# Reading a nanobody interface on a DUF1877 family protein

The surface this nanobody covers on its target, a DUF1877 family protein, spans strands, loops and short helices, mixing hydrophobic side chains with acidic ones. Every structure and binding outcome here comes from computation, and nothing has been measured.

Target sequence: MGVLFDYFRAPDGETALRLLDQGDGVPHGPTTVGGGVDALDGKGIEPQVILGRLVGLILDVPWSLDLVETVEVWPPEETRPKSVEDWERLPEDSPWHTGPSLDELSDRIRDAFADADDHALPAIADQWTRIEEFGGHVDATSALRFVESLVALARRARRADDHLYCWMCL

Starting nanobody: QVQLVESGGGLVQPGGSLRLSCAASRSISIFTIVGWYRQAPGKERESVASHLPSGTTIYADSVKGRFTISRDNAKNTVYLQMNSLKPEDTAVYYCTTLDLRQKSESWGQGTQVTVSS

Predicted starting complex, target first:
């Protein structure tokens, strides 16, 4: 059982939430809200670890857990549990526990992809297929298609002065 | 921090099987990487298997095809099925979690696996 991940662009977090709202107060997947959202299906591509390894390759830096900086748009940051005790009191169905969640990626991540050299992408994608997290199950052609799509999304975002967002849900 | 308790270790002959269990004191969030590490005497701790939030499983090359990590959400339990055991698998095995939202890491106290004739 896996968590779904989708990447999309929007001008700000408030707009991102409105784009994903279907009247029930929780963000829905950008590919399921009836169109109009410029989104990329990120199936299997988790932002901190798996996408983070790609960001490390593009920026030529070692991967670290904090390389992909995000700000939570949903659940609202002010509702984040503030102590170990508050985390322990969370209901089993709290979105801090089960999602959905919506994160805004730092503009440095958008810009890393937008500035990527197209001629370098095949080698970068090939290296990315070799990370332990893929276990040899992702082929270079599929990886390159995803990288190219994300670079294109990031370039559209930067041209529009948009941010990148990641929607996550069980 | 969530409390983790491993069980299921023991002495087994080469070629045998064991199933390790890791009971968590509370439900593990969907934003959590769960995993198994091991440490043999005189060696550095090494990753054995991980289960990512995406559902992806990762294995050390030395255990691929022999070990399987799995998760039972209803029981708040993580498993490591170990088949075709070798003397080289002898180690203390630790269950771990890393919650990517809380940015907190938890480790069990370990369970000994000994593979010996």
């Amino acid at each position: 059982m896996g968590v779904l991940f989708d990447y999309f662009r929007a001008p700000d977090g408030e707009t991102a939430l409105r784009l994903l709202d279907q009247g029930d107060g929780v963000p829905h997947g950008p590919t399921t809200v009836g169109g109009g959202v410029d989104a990329l299906d990120g199936k299997g591509i988790e932002p901190q670890v798996i996408l983070g390894r790609l960001v490390g390759l593009i920026l030529d830096v070692p991967w670290s857990l904090d390389l992909v900086e995000t700000v939570e748009v949903w659940p609202p940051e002010e509702t984040r549990p503030k102590s170990v005790e508050d985390w322990e009191r969370l209901p089993e169905d709290s979105p801090w526990h089960t999602g959905p969640s919506l994160d805004e990626l730092s503009d440095r991540i958008r810009d890393a992809f937008a500035d990527a050299d197209d001629h370098a992408l095949p080698a970068i994608a090939d290296q990315w297929t070799r990370i332990e997290e893929f276990g040899g199950h992702v082929d270079a052609t599929s990886a390159l298609r995803f990288v190219e799509s994300l670079v294109a999304l990031a370039r559209r975002a930067r041209r529009a002065d948009d941010h990148l967002y990641c929607w996550m849900c069980l | 921090q969530v409390q983790l308790v491993e069980s299921g270790g023991g002495l087994v002959q080469p070629g045998g099987s064991l199933r390790l269990s890791c009971a968590a004191s509370r439900s593990i969030s969907i934003f959590t990487i769960v995993g198994w590490y091991r440490q043999a005497p005189g060696k550095e701790r090494e990753s054995v298997a991980s289960h990512l939030p995406s559902g992806t499983t990762i294995y050390a090359d030395s255990v691929k095809g022999r070990f399987t990590i799995s998760r039972d959400n209803a029981k708040n339990t993580v498993y490591l099925q170990m088949n075709s055991l070798k003397p080289e698998d002898t180690a203390v095995y630790y269950c771990t979690t890393l919650d990517l939202r809380q940015k907190s890491e938890s480790w069990g106290q370990g369970t000994q696996v000994t593979v010996s004739s």

Numbering runs sequentially along each chain, not by an antibody scheme. Substituted residues always belong to the binder, and the partners they touch belong to the target. Each variant is built on the current lead and compared with it.

## CDR1 and the neighbouring loops

Arg26 hydrogen-bonds to the target's Trp87 backbone, Ile30 rests against Val3, Thr98 and Leu170, and Thr56 meets Glu133. Can a variant with Arg26Lys, Ile30His and Thr56His out-bind the starting design? No, it is predicted to fall short, and it has no reliable pose. Histidine may suit Ile30's largely hydrophobic surroundings poorly.

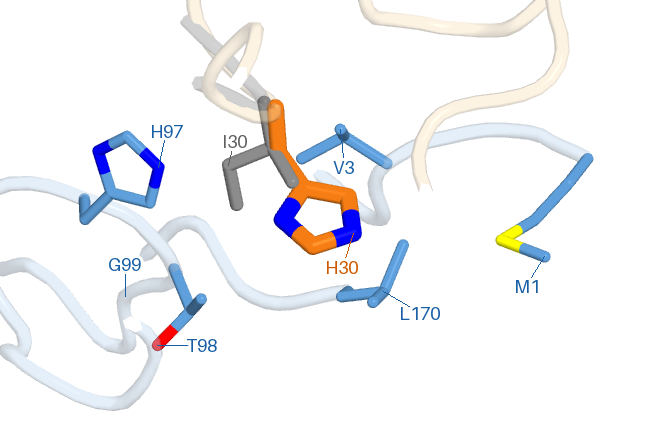
Ile30His is overlaid on the earlier pose near target Val3, Thr98 and Leu170, with the old side chain gray, the new orange and target residues blue. Each close-up shows one of several predicted models, with close polar atoms joined by dashes; the discussion ignores those that don't recur across predictions.

Besides Arg26's grip on Trp87, Phe31 lies against target His97, Gly99, Ser101 and Met168, and Leu100 against Glu46. Do Arg26Pro, Phe31Tyr and Leu100Gly weaken or strengthen binding? They strengthen predicted binding greatly, and all are carried forward.

The pose shifts. Tyr31 sits against target Val3, Phe5, Ser101 and Met168, hydrogen-bonding to Ser101 and the Met168 backbone, while Pro26 and Gly100 only graze the surface. Tyrosine's hydroxyl plausibly anchors the ring, although no substitution is tested alone.

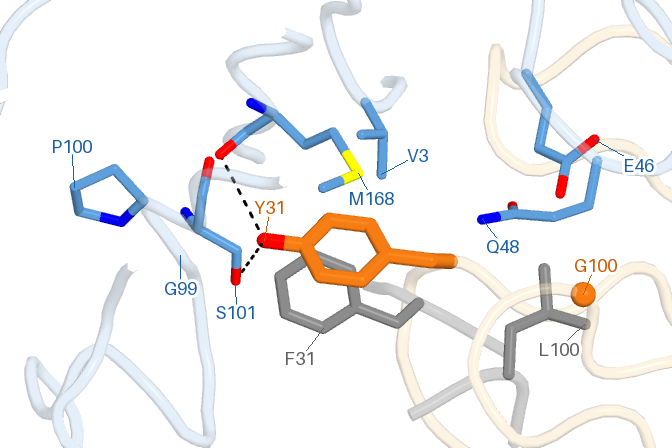
Phe31Tyr and Leu100Gly are shown with target Val3, Glu46, Ser101 and Met168.

Pro53 nestles against target Val3 and Phe5, with a backbone hydrogen bond to Val3, while Asp99 brushes Leu65. How would you rate Pro53Leu with Asp99Asn? Harmful to predicted binding, most likely. Leu53 keeps proline's contacts and adds Glu46, but Asn99 has no stable partner and binder Ile30 leaves Val3. Proline's rigidity may matter more than extra surface.

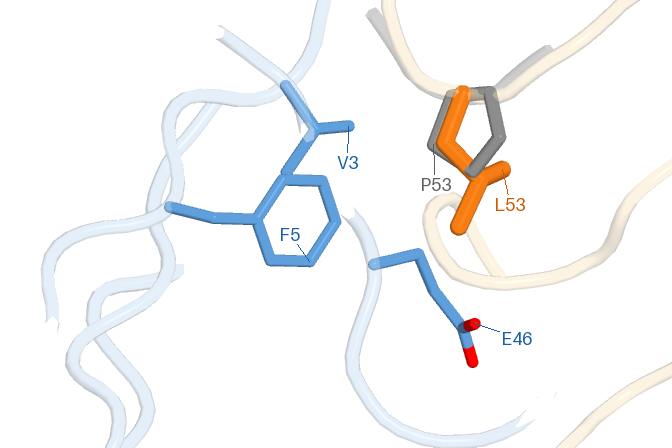
Pro53Leu is shown with target Val3, Phe5 and Glu46.

Arg101 touches target Glu72 and Met168 and forms a salt bridge with Asp103, while Gln102 hydrogen-bonds to Glu72. How do Arg101Leu and Gln102Glu affect the thermodynamic favourability of binding? It drops sharply in the prediction, leaving no trustworthy pose. Removing a positive charge and adding a negative one probably suits this acidic patch badly.

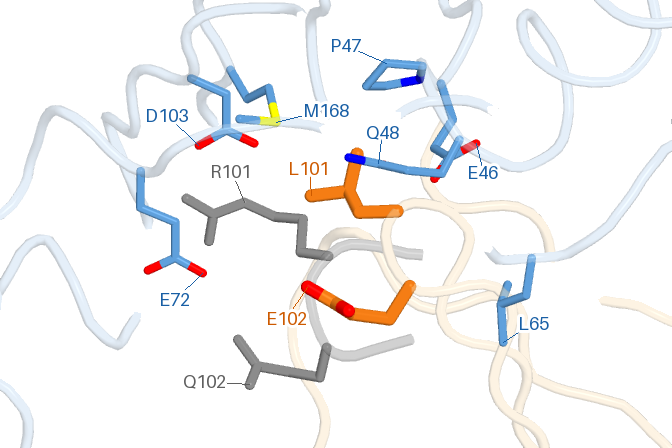
Arg101Leu and Gln102Glu are overlaid on the earlier pose near target Glu72, Asp103 and Met168.

Tyr31 bonds to target Ser101 and Met168, whereas Asp99 and Glu105 skim Leu65. Is the binder improved by Tyr31Val, Asp99Asn and Glu105Ala? It appears not: predicted binding worsens greatly, and the pose is uncertain. Valine lacks both ring and hydroxyl, making it the likeliest cause.

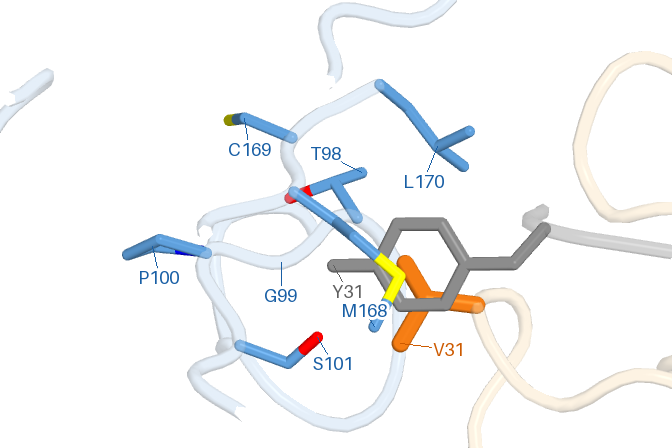
Tyr31Val is shown with target Gly99, Ser101 and Met168.

Pro26 grazes target Val84, and Ile33 leans on Val49. Is the variant with Pro26Phe and Ile33Lys affinity-enhancing, affinity-reducing or neutral? It is predicted to enhance affinity, and both substitutions join the current lead.

Lys33 forms salt bridges with target Glu132 and Glu133, which may outweigh the like charge of nearby Arg53. Phe26 still only grazes Val84, and binder Ser27 now meets Trp87.

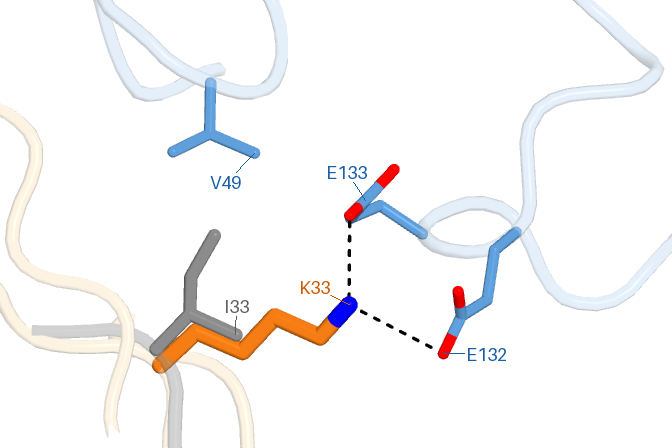
Ile33Lys is shown with target Val49, Glu132 and Glu133.

## CDR2 beside the target's N-terminus

Ser27 touches target Trp87, Pro53 holds Val3 and Phe5, and Arg101 now pairs with both Glu72 and Asp103. Can Ser27Arg, Pro53Ile and Arg101Gly together out-bind the current lead? No, the prediction falls far short and gives no dependable pose. Losing arginine's salt bridges is one plausible cause.

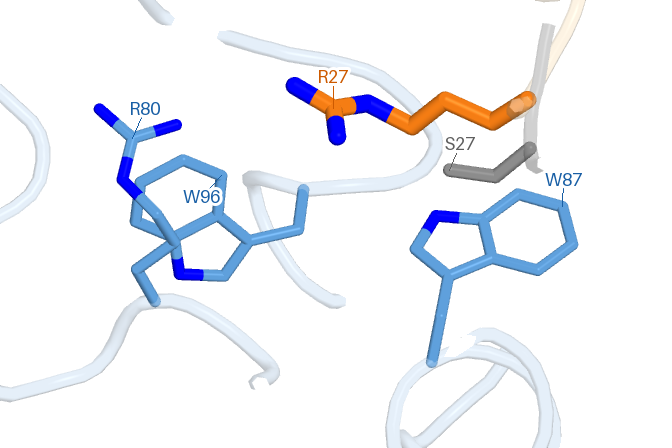
Ser27Arg is overlaid on the earlier pose near target Arg80, Trp87 and Trp96.

Lys33 pairs with target Glu132 and Glu133, Pro53 sits on Val3 and Phe5, and Ile58 meets Gly135. Do Lys33Leu, Pro53Tyr and Ile58Thr weaken or strengthen binding? They weaken predicted binding greatly. Leu33 merely brushes Glu133, Tyr53 trades Phe5 for Leu170, and Thr58 keeps Gly135. New hydrogen bonds elsewhere apparently cannot replace the lost charge pairing and Phe5 contact.

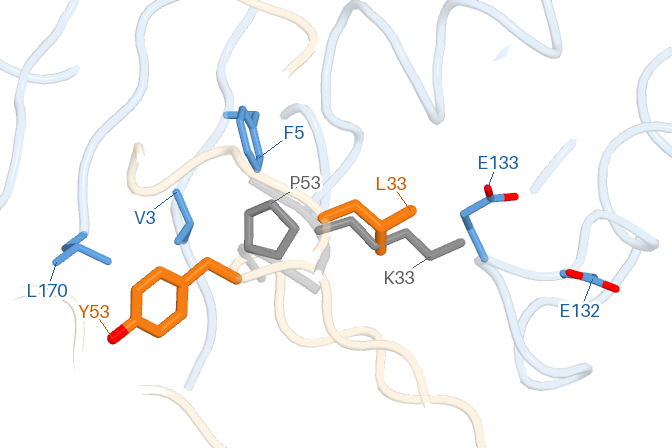
Pro53Tyr and Lys33Leu are shown with target Val3, Phe5, Glu132 and Glu133.

With Pro53 on target Val3 and Phe5, and Gly100 skimming Glu46, Gln48, Val49 and Leu65, how do Pro53Ile and Gly100Leu rate? Very harmful to predicted binding, most likely. Both new side chains press against Glu46, but Ile53 loses its backbone hydrogen bond, Tyr31 leaves Phe5, and Lys33 parts from Glu132. The added bulk may displace these anchors.

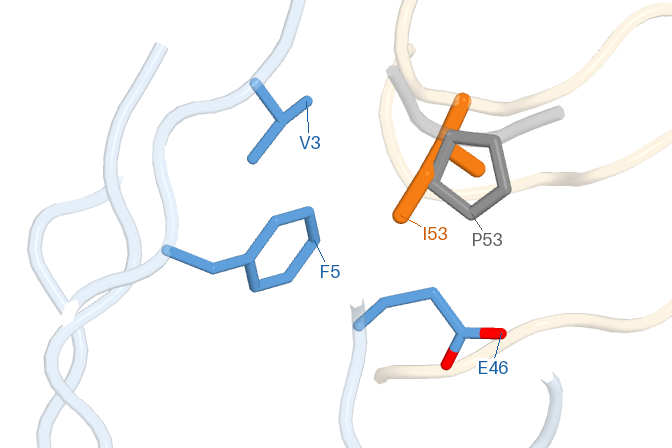
Pro53Ile is shown with target Val3, Phe5 and Glu46.

## CDR3 and the surface around target Leu65

Gly100 and Ser104 both lightly touch target Leu65. What do Gly100Met and Ser104Asn do to the favourability of binding? It is computed to fall steeply, with no convincing pose. Glycine's light contact may reflect a tight space with little room for a side chain.

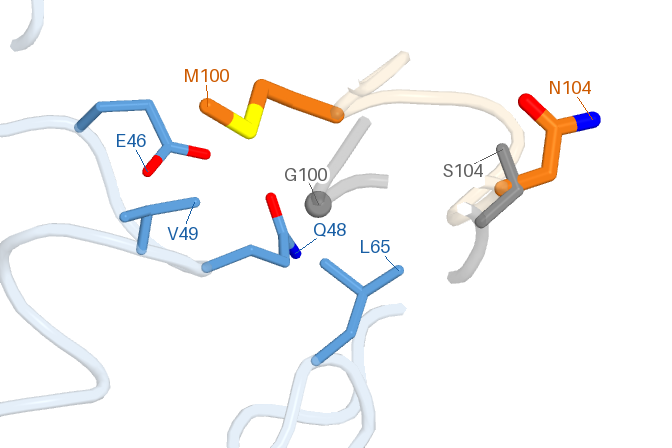
Gly100Met and Ser104Asn are shown with target Glu46, Gln48, Val49 and Leu65.

Ser50 brushes target Glu132, Leu52 lies against Glu133, and Gly100 sits near Glu46. Is the binder improved by Ser50Gln, Leu52Asp and Gly100Arg? It appears not: predicted binding is much worse, and the placement is unreliable. Asp52 could repel the glutamates, and Arg100 could crowd the interface.

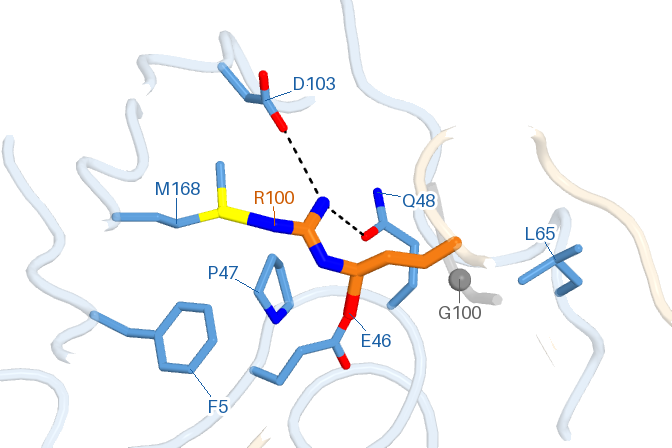
Gly100Arg is shown with target Glu46, Gln48, Leu65 and Asp103.

Ile30 touches target Val3 and Thr98, while Lys103 lies along Leu65 and Asp66, hydrogen-bonding to the Leu65 and Val68 backbones. How would you classify Ile30His with Lys103Asp? Strongly affinity-reducing in the prediction, which finds no secure pose. Aspartate cannot donate lysine's hydrogen bonds and may repel Asp66, while histidine again replaces a hydrophobic contact.

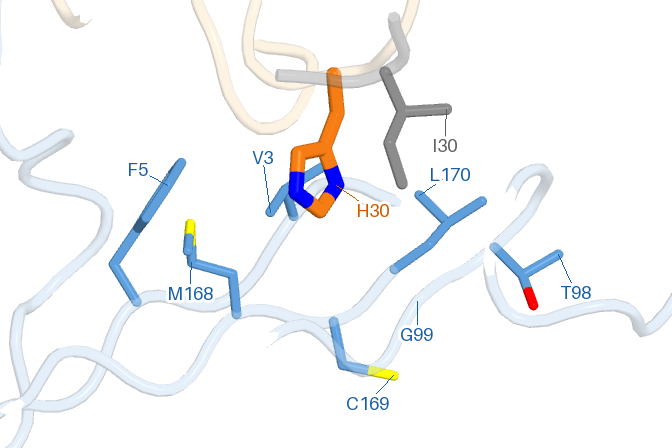
Ile30His is overlaid on the earlier pose near target Val3, Thr98 and Leu170.

## Across the three binding loops

Beside Pro53 and its backbone bond to target Val3, Ser54 skims Gly2, Val3 and Gly44. Can a variant with Pro53Asp and Ser54Gly out-bind the current lead? No, it is predicted to trail far behind, without a settled pose. The pair probably loosens the loop while placing charge against hydrophobic residues.

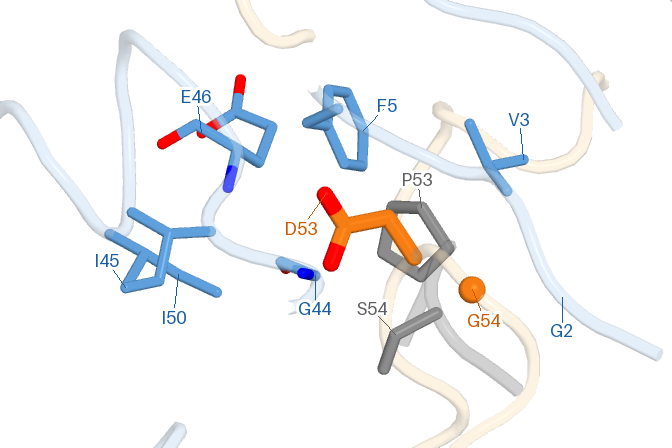
Pro53Asp and Ser54Gly are overlaid on the earlier pose near target Val3, Phe5 and Gly44.

Ser27 rests on target Trp87, and Arg101 bridges Glu72 and Asp103. Do Ser27Ile and Arg101Phe weaken or strengthen binding? They weaken modelled binding markedly. The pose shifts, Ile27 moves to Val49 and Trp63, and Phe101 finds no lasting partner. An uncharged ring seems unable to hold the acidic patch.

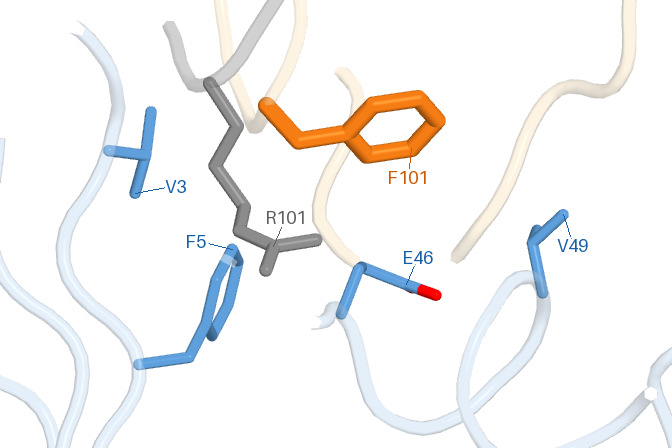
Arg101Phe is shown near target Val3, Phe5, Glu46 and Val49, with the old binder overlaid on the new pose.

Pro53 fits against target Val3 and Phe5, and Leu98 against Val49, Trp63 and Leu65. How would you rate Pro53Met with Leu98Phe? Most likely very harmful to predicted binding, and no credible pose emerges. Both sites stay hydrophobic, so shape may matter as much as oiliness.

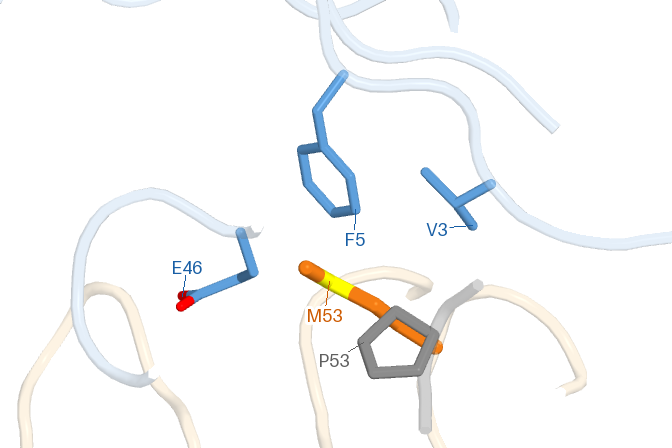
Pro53Met is overlaid on the earlier pose near target Val3, Phe5 and Glu46.

Asp99 grazes target Leu65, and Lys103 bonds to the backbone there and at Val68. How do Asp99Phe and Lys103Val affect the favourability of binding? The prediction drops a long way, and the pose is doubtful. Valine lacks lysine's reach and amino group, though Phe99 could share the blame.

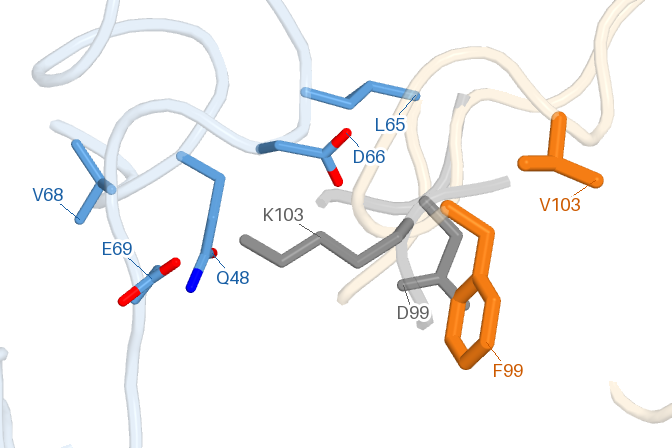
Lys103Val and Asp99Phe are overlaid on the earlier pose near target Leu65, Asp66 and Val68.

Phe26 brushes target Val84, Pro53 holds Val3 and Phe5, and Gly55 skims Gly2. Is the binder improved by Phe26Tyr, Pro53Trp and Gly55Thr? It appears not, as predicted binding worsens greatly. In a different pose, Trp53 covers Trp96 through Gly99 and Met168, Thr55 hydrogen-bonds to Glu72, and Tyr26 has no steady partner. Tryptophan may be too large for proline's site.

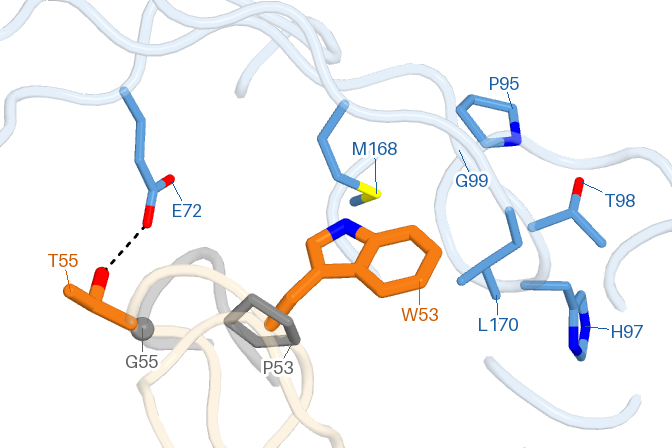
Pro53Trp and Gly55Thr are shown near target Glu72, His97 and Met168, with the old binder overlaid on the new pose.

Ser54 lightly touches target Val3, as Gly100 and Glu105 do Leu65. Do Ser54Thr, Gly100Arg and Glu105Ser enhance affinity, reduce it or leave it unchanged? They reduce predicted affinity greatly, leaving the pose unresolved. These faint contacts explain little, though crowding at position 100 would again fit.

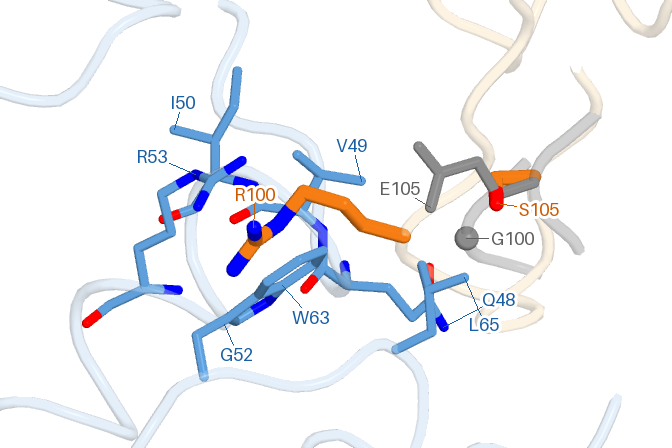
Gly100Arg and Glu105Ser are overlaid on the earlier pose near target Gln48, Val49, Trp63 and Leu65.

## What this target wants

The best design overall differs from the start by Arg26Phe, Phe31Tyr, Ile33Lys and Leu100Gly. It has a confidently modelled interface and far better predicted binding.

Final nanobody: QVQLVESGGGLVQPGGSLRLSCAASFSISIYTKVGWYRQAPGKERESVASHLPSGTTIYADSVKGRFTISRDNAKNTVYLQMNSLKPEDTAVYYCTTLDGRQKSESWGQGTQVTVSS

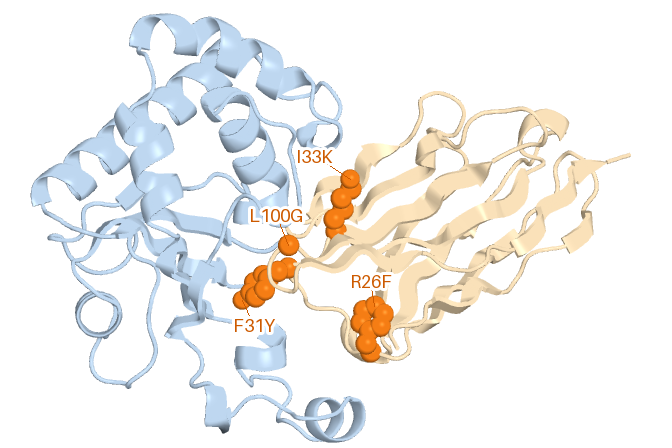
The final complex shows the target in pale blue and the binder in pale orange, with side chains that differ from the start as orange spheres.

Because substitutions always come in groups, each preference is an inference. Around target Val3 and Phe5, the predictions favor hydrophobic Ile30, compact and rigid Pro53, and Tyr31, whose ring and hydroxyl also engage Ser101 and Met168. Leu98 suits the hydrophobic patch of target Val49, Trp63 and Leu65.

At the acidic sites, they favor long, positive side chains: Lys33 for target Glu132 and Glu133, Arg101 for Glu72 and Asp103, and Lys103 for the loop around Asp66.

The predictions argue against removing those charges, adding acids beside the target's own, replacing Pro53, or putting a bulky side chain at binder position 100.